# Reading a minibinder's interface with dihydrofolate reductase

The starting design is a 74-residue helical minibinder that lays its second and third helices against dihydrofolate reductase, an enzyme of folate metabolism. All structures and binding changes here come from computation, with nothing measured in a laboratory.

Target sequence: MKLALIVAASKNEVIGVNGEIPWHIPEDFKWFKEKTLGHPVIMGRKTWESIGRPLPGRLNIVVSSTMTRGHENIIVVPTLQAGIKLAEEQGAEKAFVIGGERMYHEARPWVNDIYLTQVDTLVEYTAGADVAKFPIRHQFPPVHWRLQSGVKGVTQAERNPGLGYELQHWVRR

Starting binder sequence: MSLFGLRADFNADELMREVRRIIRNDDREGYDEVSSYIRQQISYLVSNPPDNEETRRKIRTLLRMLRILNRRFE

Structure prediction before any mutation:
């Protein structure tokens, strides 16, 4: 089984501020759905709480050592490794880590692919804000990762008119 | 219907018979209840019993049941 990360990050490597995404890019939501639909998705508790409902058409795996097994349409596992094994037991050919910051970091030894939406903005935030980051240059260096494809665009969204982005697929060299 | 408890030695044959009954009768309420139980049972097995081949085989069986149900009702 192959493991992928899928993430959208600003130029200053921000993926979230105070538990929210600091942009609105419908083209990124479409990219996310296209890549993940029909595959297991693995996430941390904060990401699960942020999305608030299971992603349809996908096996939803939530990594938490403290969550109780509720009536939500998810499967809770105690570790990322247990989540990867569960995806393998389903017979999946590919699974996606969809966040957050800790899950992306923990996944590094097993990742084959990175689906990165590079958002063409610098995100500003106040001192004391809860900021989640994806430090791609430090954790996924270009000497070990090759850009396989990139598609540039400008979002048509009303909230962020003229905001540029690039949909990138990186593979391990 | 007798409800299944969360435990390492759940009765897979009884659960599969219930899965087949739900499909045969197009039982949406039964689907909601049994699919929820299956997901909770998988979480239980992953979190509590030793990680061995017997436990992994049980998880694969439950994942197959869940796929069968979801194909009909999802």
């Amino acid at each position: 089984m192959k493991l992928a990360l899928i993430v959208a990050a600003s130029k200053n490597e921000v993926i979230g501020v105070n538990g929210e995404i600091p942009w609105h890019i419908p083209e990124d939501f479409k990219w996310f759905k296209e890549k993940t639909l029909g595959h297991p998705v693995i996430m941390g508790r904060k990401t699960w709480e942020s999305i608030g409902r299971p992603l349809p058409g996908r096996l939803n795996i939530v990594v938490s050592s403290t969550m109780t097994r509720g009536h939500e349409n998810i499967i809770v596992v105690p570790t990322l490794q247990a989540g990867i094994k569960l995806a393998e037991e389903q017979g999946a050919e590919k699974a996606f880590v969809i966040g957050g910051e800790r899950m992306y970091h923990e996944a590094r030894p097993w990742v084959n692919d990175i689906y990165l939406t590079q958002v063409d903005t610098l995100v500003e935030y106040t001192a004391g804000a809860d900021v989640a980051k994806f430090p791609i240059r430090h954790q996924f260096p270009p000497v070990h990762w090759r850009l396989q494809s990139g598609v540039k665009g400008v979002t048509q969204a009303e909230r962020n008119p003229g905001l540029g982005y690039e949909l990138q697929h990186w593979v391990r060299r | 219907m007798s409800l299944f408890g969360l435990r390492a030695d759940f009765n897979a044959d009884e659960l599969m018979r219930e899965v087949r009954r739900i499909i045969r009768n197009d039982d949406r309420e039964g689907y909601d209840e049994v699919s929820s139980y299956i997901r909770q049972q998988i979480s239980y097995l992953v979190s509590n019993p030793p990680d061995n081949e017997e436990t992994r085989r049980k998880i694969r069986t439950l994942l197959r049941m869940l796929r069968i149900l979801n194909r009909r009702f999802e």

The binder's second helix follows a target strand and the loop before it. Binder Arg39 meets target Asn73 and Ile75, Ile42 rests on target Ile75 and Leu86, Ser43 hydrogen-bonds to the backbone of target Val76, and Val46 covers target Val77.

The rest of the interface faces a target helix carrying Lys85, Leu86, Glu89 and Gln90, which the binder meets with loop residue Asp51 and third-helix residues Arg56, Arg60, Leu63 and Arg67.

Every replacement below is in the binder. Each mutant is compared with its parent, the best design up to that point.

## Ser47Leu and Glu74Gln

Problem: Suppose you can only afford mutants predicted to improve binding. Does Ser47Leu with Glu74Gln qualify?

Solution: It qualifies; predicted binding rises sharply. Ser47, in the second helix, only grazes target Pro78, whereas leucine packs against target Arg69, Val76 and Pro78. A larger nonpolar side chain plausibly suits these surfaces, including the arginine's hydrocarbon stem. At the binder's tail, Gln74 brushes target Gly57 just as glutamate does.

Nearby, binder Ser36 and Gln40 gain contact with target Glu72, while Arg39 loses its hydrogen bond to target Asn73. Binder Arg56 shifts its packing from target Glu89 to Lys85. This mutant alone cannot divide the credit between its replacements, and both enter the new parent.

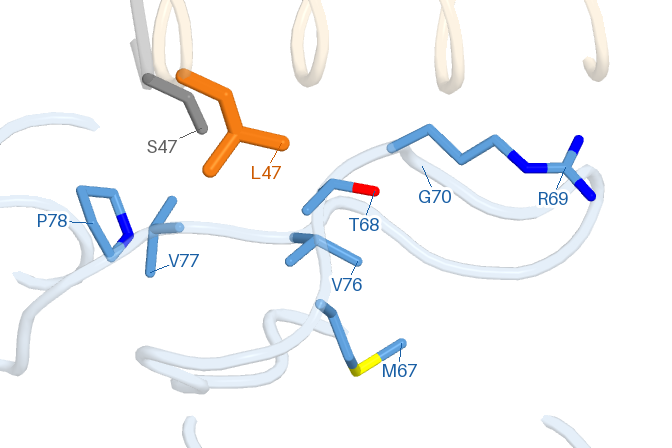
Ser47Leu near target Arg69, Val76 and Pro78, with the old side chain gray, the new one orange and target residues blue. In every panel, a dashed line is a polar contact in that particular model; only those that persist from model to model count as bonds in the text.

## Gln40His

Problem: Is predicted binding enhanced by Gln40His?

Solution: No, it is greatly diminished. Gln40, in the second helix, lies against His71 and Glu72 of the target loop, while histidine packs against target Gly70 instead. The rigid ring may be unable to follow the loop as a flexible amide does. The parent keeps Gln40.

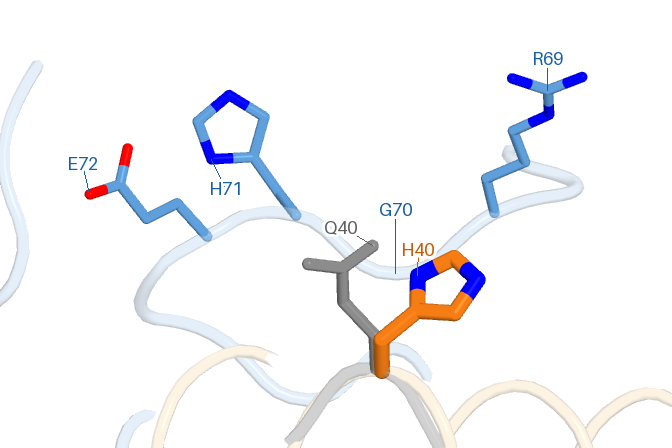
Gln40His beside target Gly70, His71 and Glu72.

## Ser43Gly and Leu47Tyr

Problem: What verdict describes the predicted binding consequence of Ser43Gly with Leu47Tyr?

Solution: Decline, and a steep one. In the parent, Ser43 hydrogen-bonds to the backbone of target Val76, and Leu47 sits one turn along, against target Arg69, Val76 and Pro78. The mutant cannot be placed reliably, so its contacts are unknown. Glycine lacks the hydroxyl and tyrosine may be too bulky, but either could be responsible. Neither is kept.

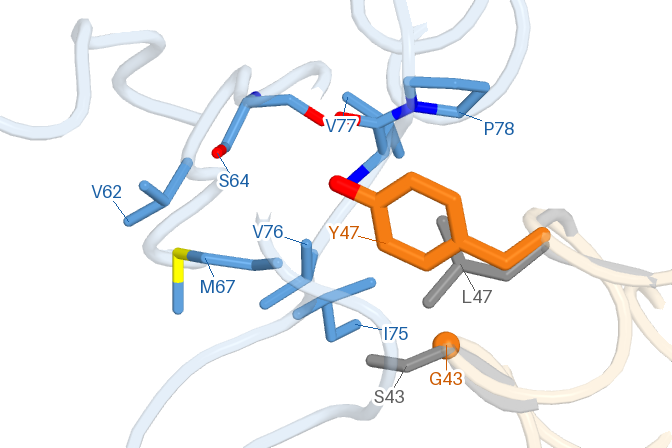
Ser43Gly and Leu47Tyr laid onto the parent's pose, near target Ile75, Val76, Val77 and Pro78.

## Arg56Lys

Problem: Does Arg56Lys help or hurt predicted binding?

Solution: It hurts badly. Arg56, in the third helix, forms a salt bridge with target Glu89 and packs against target Lys85 despite their like charges. With lysine, no dependable binding arrangement emerges. Charge alone seems insufficient: arginine's broad guanidinium group may reach the glutamate and tolerate the neighbouring positive charge better. Arg56 stays.

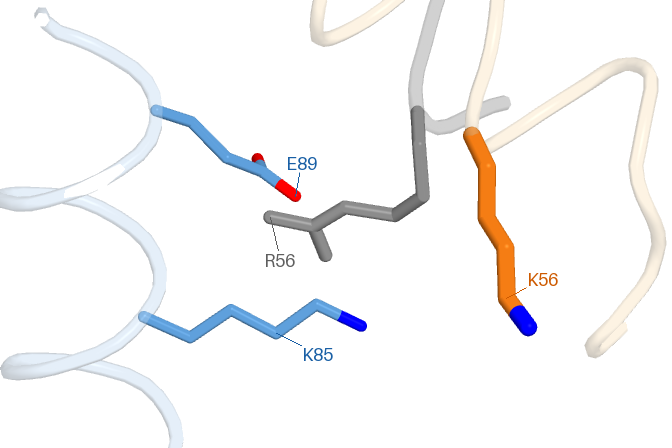
Arg56Lys beside target Lys85 and Glu89.

## Ile42His

Problem: On a budget reserved for predicted gains, does Ile42His qualify?

Solution: It doesn't; predicted binding falls heavily. Ile42, in the second helix, spans target Ile75 and Leu86, a hydrophobic patch where strand meets helix. The mutant's position on the target is uncertain. A polar ring is probably a poor match for two aliphatic side chains, and the parent retains isoleucine.

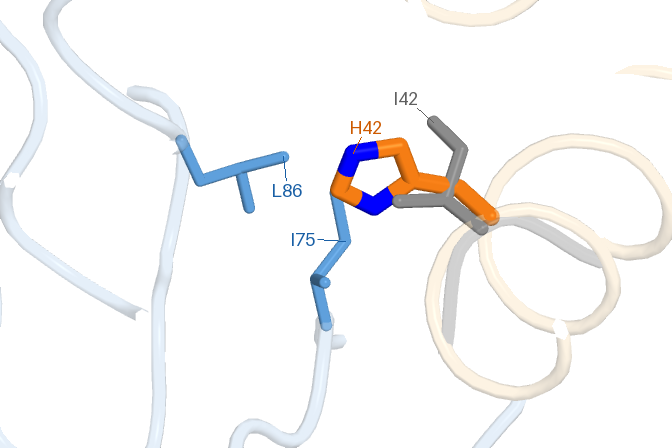
Ile42His laid onto the parent's pose, next to target Ile75 and Leu86.

## Leu63Ile

Problem: Does the Leu63Ile mutant show enhanced binding in the prediction?

Solution: No, much diminished. Leu63, in the third helix, nestles against target Leu86, Glu89 and Gln90, and the mutant yields no trustworthy placement. Isoleucine is equally large and similarly hydrophobic but branches nearer the backbone, which may disturb how the helices fit together. Leucine remains.

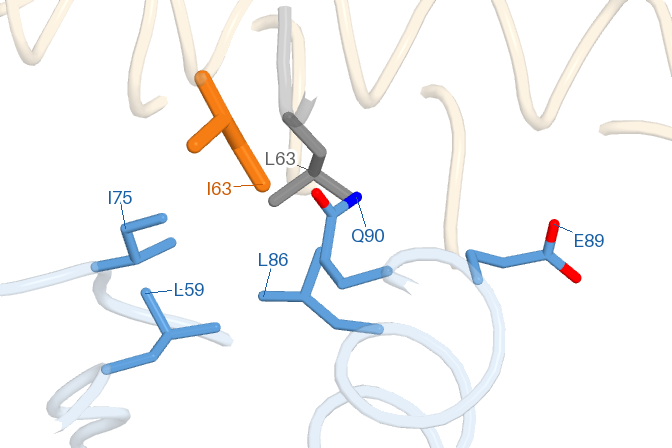
Leu63Ile near target Leu86, Glu89 and Gln90.

## Leu47Ser

Problem: What does Leu47Ser do to predicted binding?

Solution: Decline, by a wide margin. Leucine's packing on target Arg69, Val76 and Pro78 shrinks to glancing contact with Arg69 and Pro78. Some starting contacts return, including binder Arg39's hydrogen bond to target Asn73. However, binder Ser36 and Gln40 stop packing on target Glu72, and Arg56 loses its salt bridge to target Glu89.

Because Gln74 is still present, this reversal isolates position 47 and points to leucine as the main source of the earlier gain. The parent keeps it.

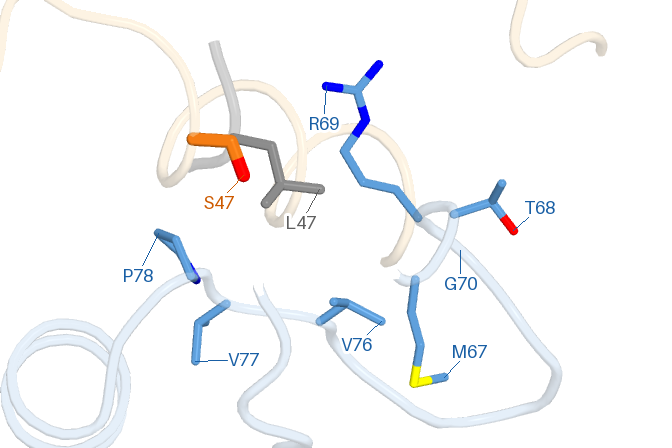
Leu47Ser near target Arg69, Val76 and Pro78.

## Leu47Met and Arg67Gly

Problem: Does Leu47Met with Arg67Gly help or hurt in the prediction?

Solution: Neither; predicted binding is about the same. Methionine packs on target Val76 and Val77, giving up leucine's packing on target Arg69 and Pro78. In the third helix, Arg67 only skims target Gln90, and glycine makes no lasting contact. Perhaps another flexible hydrophobic residue serves at 47 and Arg67 adds little, though opposing effects could be cancelling. The parent is unchanged.

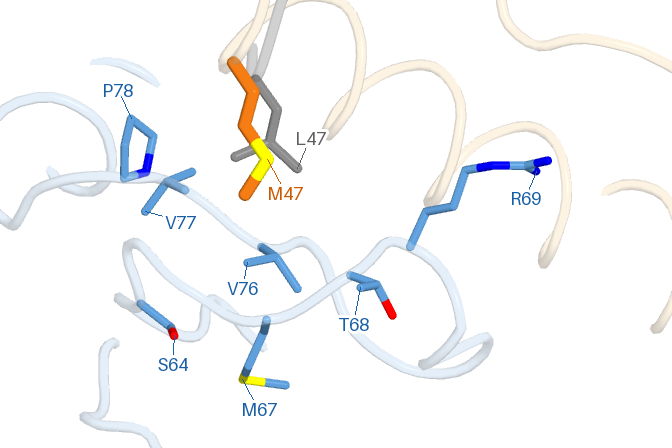
Leu47Met beside target Arg69, Val76, Val77 and Pro78.

## Asp51Trp

Problem: If only predicted improvements are worth paying for, does Asp51Trp qualify?

Solution: It doesn't; predicted binding drops sharply. In this parent, loop residue Asp51 lightly touches target Lys85. Tryptophan packs against target Ala82, Lys85 and Leu86, but three contacts disappear elsewhere: binder Gln40 with target Glu72, binder Leu47 with target Val76, and binder Arg56 with target Lys85. The large ring may lever the binder out of position, and it also removes a charge that complements the lysine. Asp51 stays.

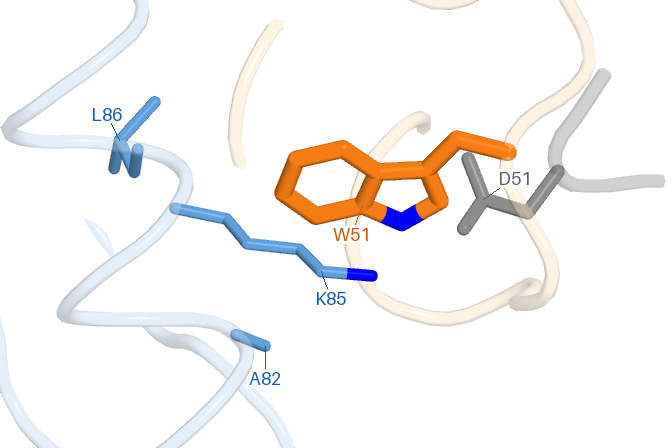
Asp51Trp against target Ala82, Lys85 and Leu86.

## Arg56Val

Problem: Is binding expected to be enhanced by Arg56Val?

Solution: No, it is strongly diminished, and the mutant finds no reliable placement. Valine cannot reproduce arginine's salt bridge to target Glu89 and is probably too short to lie along target Lys85. Escaping the like-charge pairing evidently does not compensate. Together with the lysine mutant, this suggests that both reach and head-group chemistry matter. Arginine is retained.

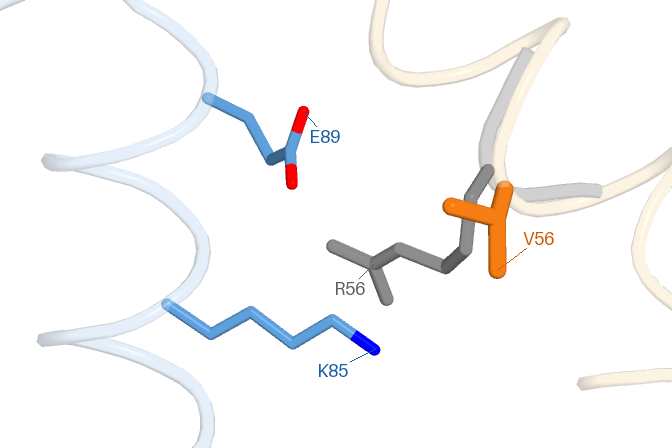
Arg56Val near target Lys85 and Glu89.

## Arg39Lys and Leu66Tyr

Problem: Which verdict sums up the predicted effect of Arg39Lys with Leu66Tyr?

Solution: Decline, a large one. Arg39, in the second helix, hydrogen-bonds to the backbone of target Glu72 and stretches across target Asn73, Ile74 and Ile75. Leu66, in the third helix, just reaches target Leu59. The mutant's binding arrangement is unresolved. Lysine may lose arginine's broad contact, or tyrosine may crowd its surroundings; the pair cannot tell us which. Both are dropped.

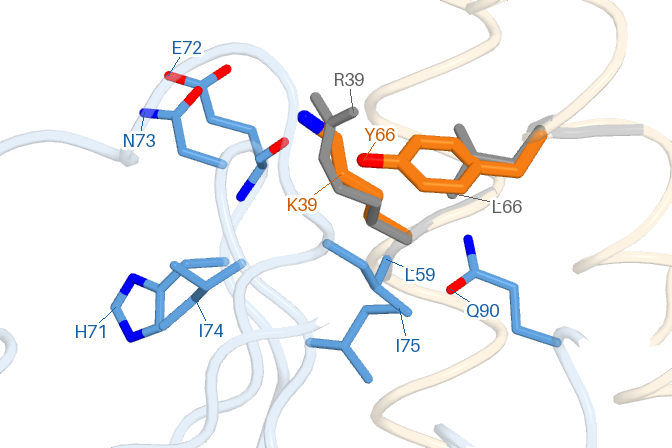
Arg39Lys and Leu66Tyr laid onto the parent's pose, near target Leu59, Glu72, Asn73, Ile74 and Ile75.

## Ser36Gly

Problem: Is Ser36Gly predicted to help or hurt?

Solution: It helps. Ser36, in the second helix, packs on target Glu72 and hydrogen-bonds to its backbone. Glycine keeps only a faint contact, while binder Arg39 now packs against that glutamate. Removing the side chain may give the loop room to settle against the arginine, outweighing the lost hydrogen bond. Gly36 joins the parent.

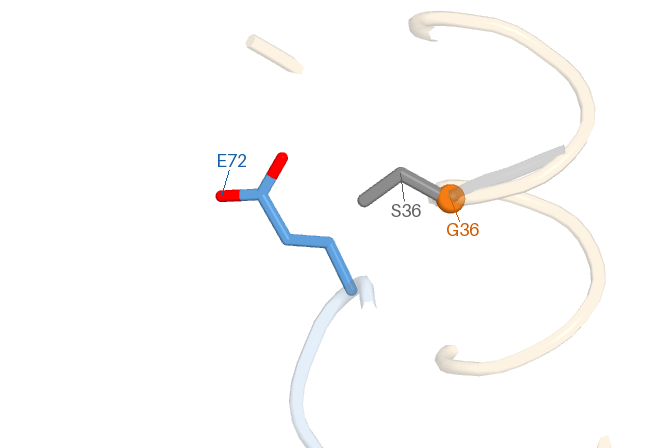
Ser36Gly beside target Glu72.

## Phe4Leu

Problem: Your budget covers only predicted gains. Does Phe4Leu qualify?

Solution: It doesn't; predicted binding is flat. Position 4 lies in the binder's opening loop, where neither side chain keeps contact with the target. That probably explains why the swap matters so little. The parent keeps Phe4.

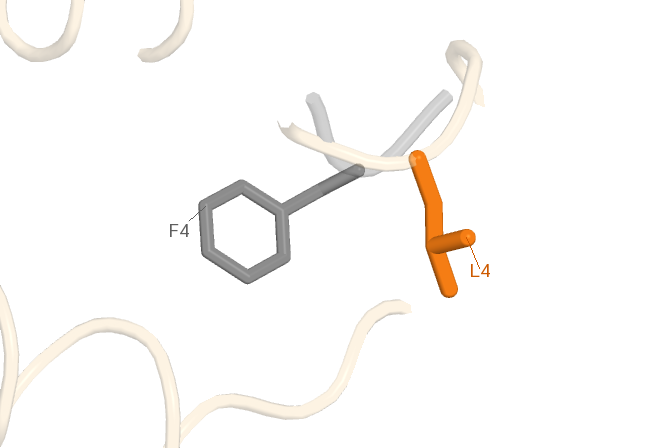
Phe4Leu, with no target residue close enough to be drawn.

## Asn70Asp

Problem: Does Asn70Asp enhance modelled binding?

Solution: Yes, it is enhanced. Neither asparagine nor aspartate at this third-helix position holds a contact with the target, but binder Gln74 gains a hydrogen bond to the backbone of target Gly57. The new charge may help position the binder's tail, although the contacts do not show how. Asp70 is carried forward.

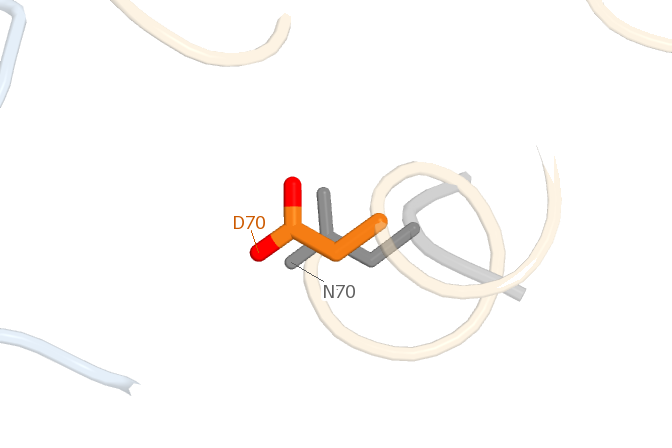
Asn70Asp, with no target residue near enough to appear.

## Leu63Ile with Gly36 and Asp70 in place

Problem: What verdict describes the predicted consequence of Leu63Ile in the current parent?

Solution: Decline, again a large one. This time the contacts can be read, and isoleucine meets the same target residues as leucine: Leu86, Glu89 and Gln90. The losses lie elsewhere. Binder Ile42 leaves target Leu86, and binder Arg56 loses both its packing on target Lys85 and its salt bridge to Glu89. Leucine's shape seems to set a spacing that its neighbours rely on, and it stays.

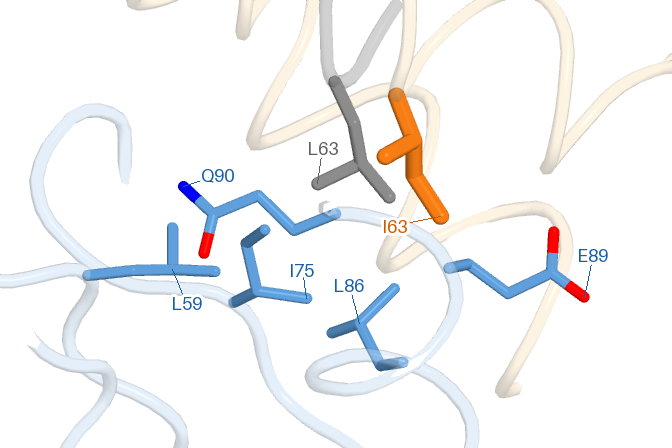
Leu63Ile among target Ile75, Leu86, Glu89 and Gln90.

## Leu66Ala

Problem: Does Leu66Ala help or hurt computed binding?

Solution: It hurts considerably. Leu66 makes only marginal contact with target Leu59 and Ile75, and alanine makes none that lasts. Yet the second helix suffers too: binder Arg39 loses its hydrogen bond to the backbone of target Glu72, Gln40 leaves target His71, and Leu47 leaves target Arg69. Leu66 may brace the binder's helices in position, so it could matter more than its direct contacts suggest. The parent keeps it.

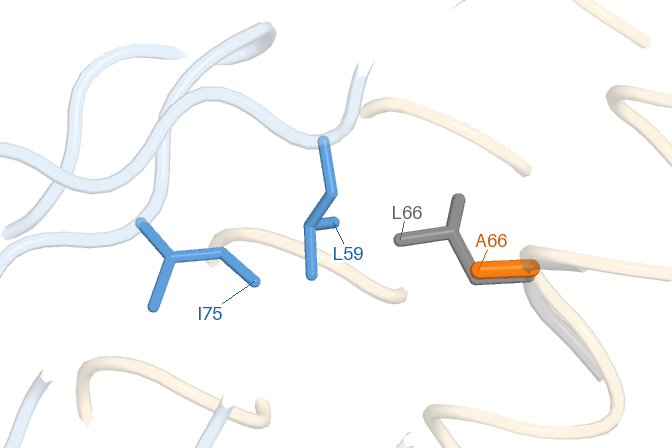
Leu66Ala near target Leu59 and Ile75.

## What this target wants from a binder

The best design carries Ser36Gly, Ser47Leu, Asn70Asp and Glu74Gln. It is predicted to bind far better than the starting design, with a confidently modelled interface.

Final binder sequence: MSLFGLRADFNADELMREVRRIIRNDDREGYDEVSGYIRQQISYLVLNPPDNEETRRKIRTLLRMLRILDRRFQ

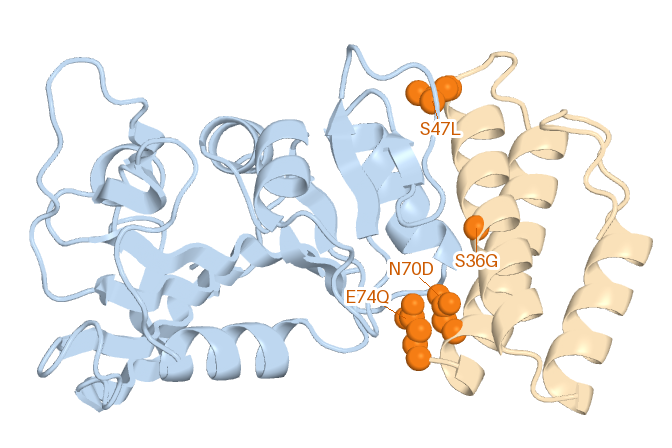
The whole final complex, with the target pale blue, the binder pale orange and side chains that differ from the start as orange spheres.

The predictions favor a hydrophobic centre of well-fitted aliphatic side chains. Binder Ile42, Val46 and Leu63 cover target Ile75, Val77 and Leu86, while Leu47 reaches target Arg69, Val76 and Pro78. Leucine at 47 is the clearest gain, and methionine may be tolerated there. Leu66 appears to support the whole arrangement.

Along the target's loop and strand, they favor binder Arg39 and Gln40, with glycine at 36 apparently leaving room. Binder Arg39, Ser43 and Gln74 hydrogen-bond to the target backbone at Glu72, Val76 and Gly57, respectively. Aspartate at binder position 70 seems to help indirectly.

Against the target helix, they favor complementary charges: binder Asp51 pairs with target Lys85, and binder Arg56 and Arg60 with target Glu89. Val46 and Arg60 are never replaced, so their roles rest on contacts alone.

The predictions argue against histidine at binder positions 40 and 42, tryptophan at 51, valine at 56, and shrinking Leu47 or Leu66. Even the conservative-looking Arg56Lys and Leu63Ile fare poorly, suggesting that this surface selects for side-chain shape as well as charge and hydrophobicity.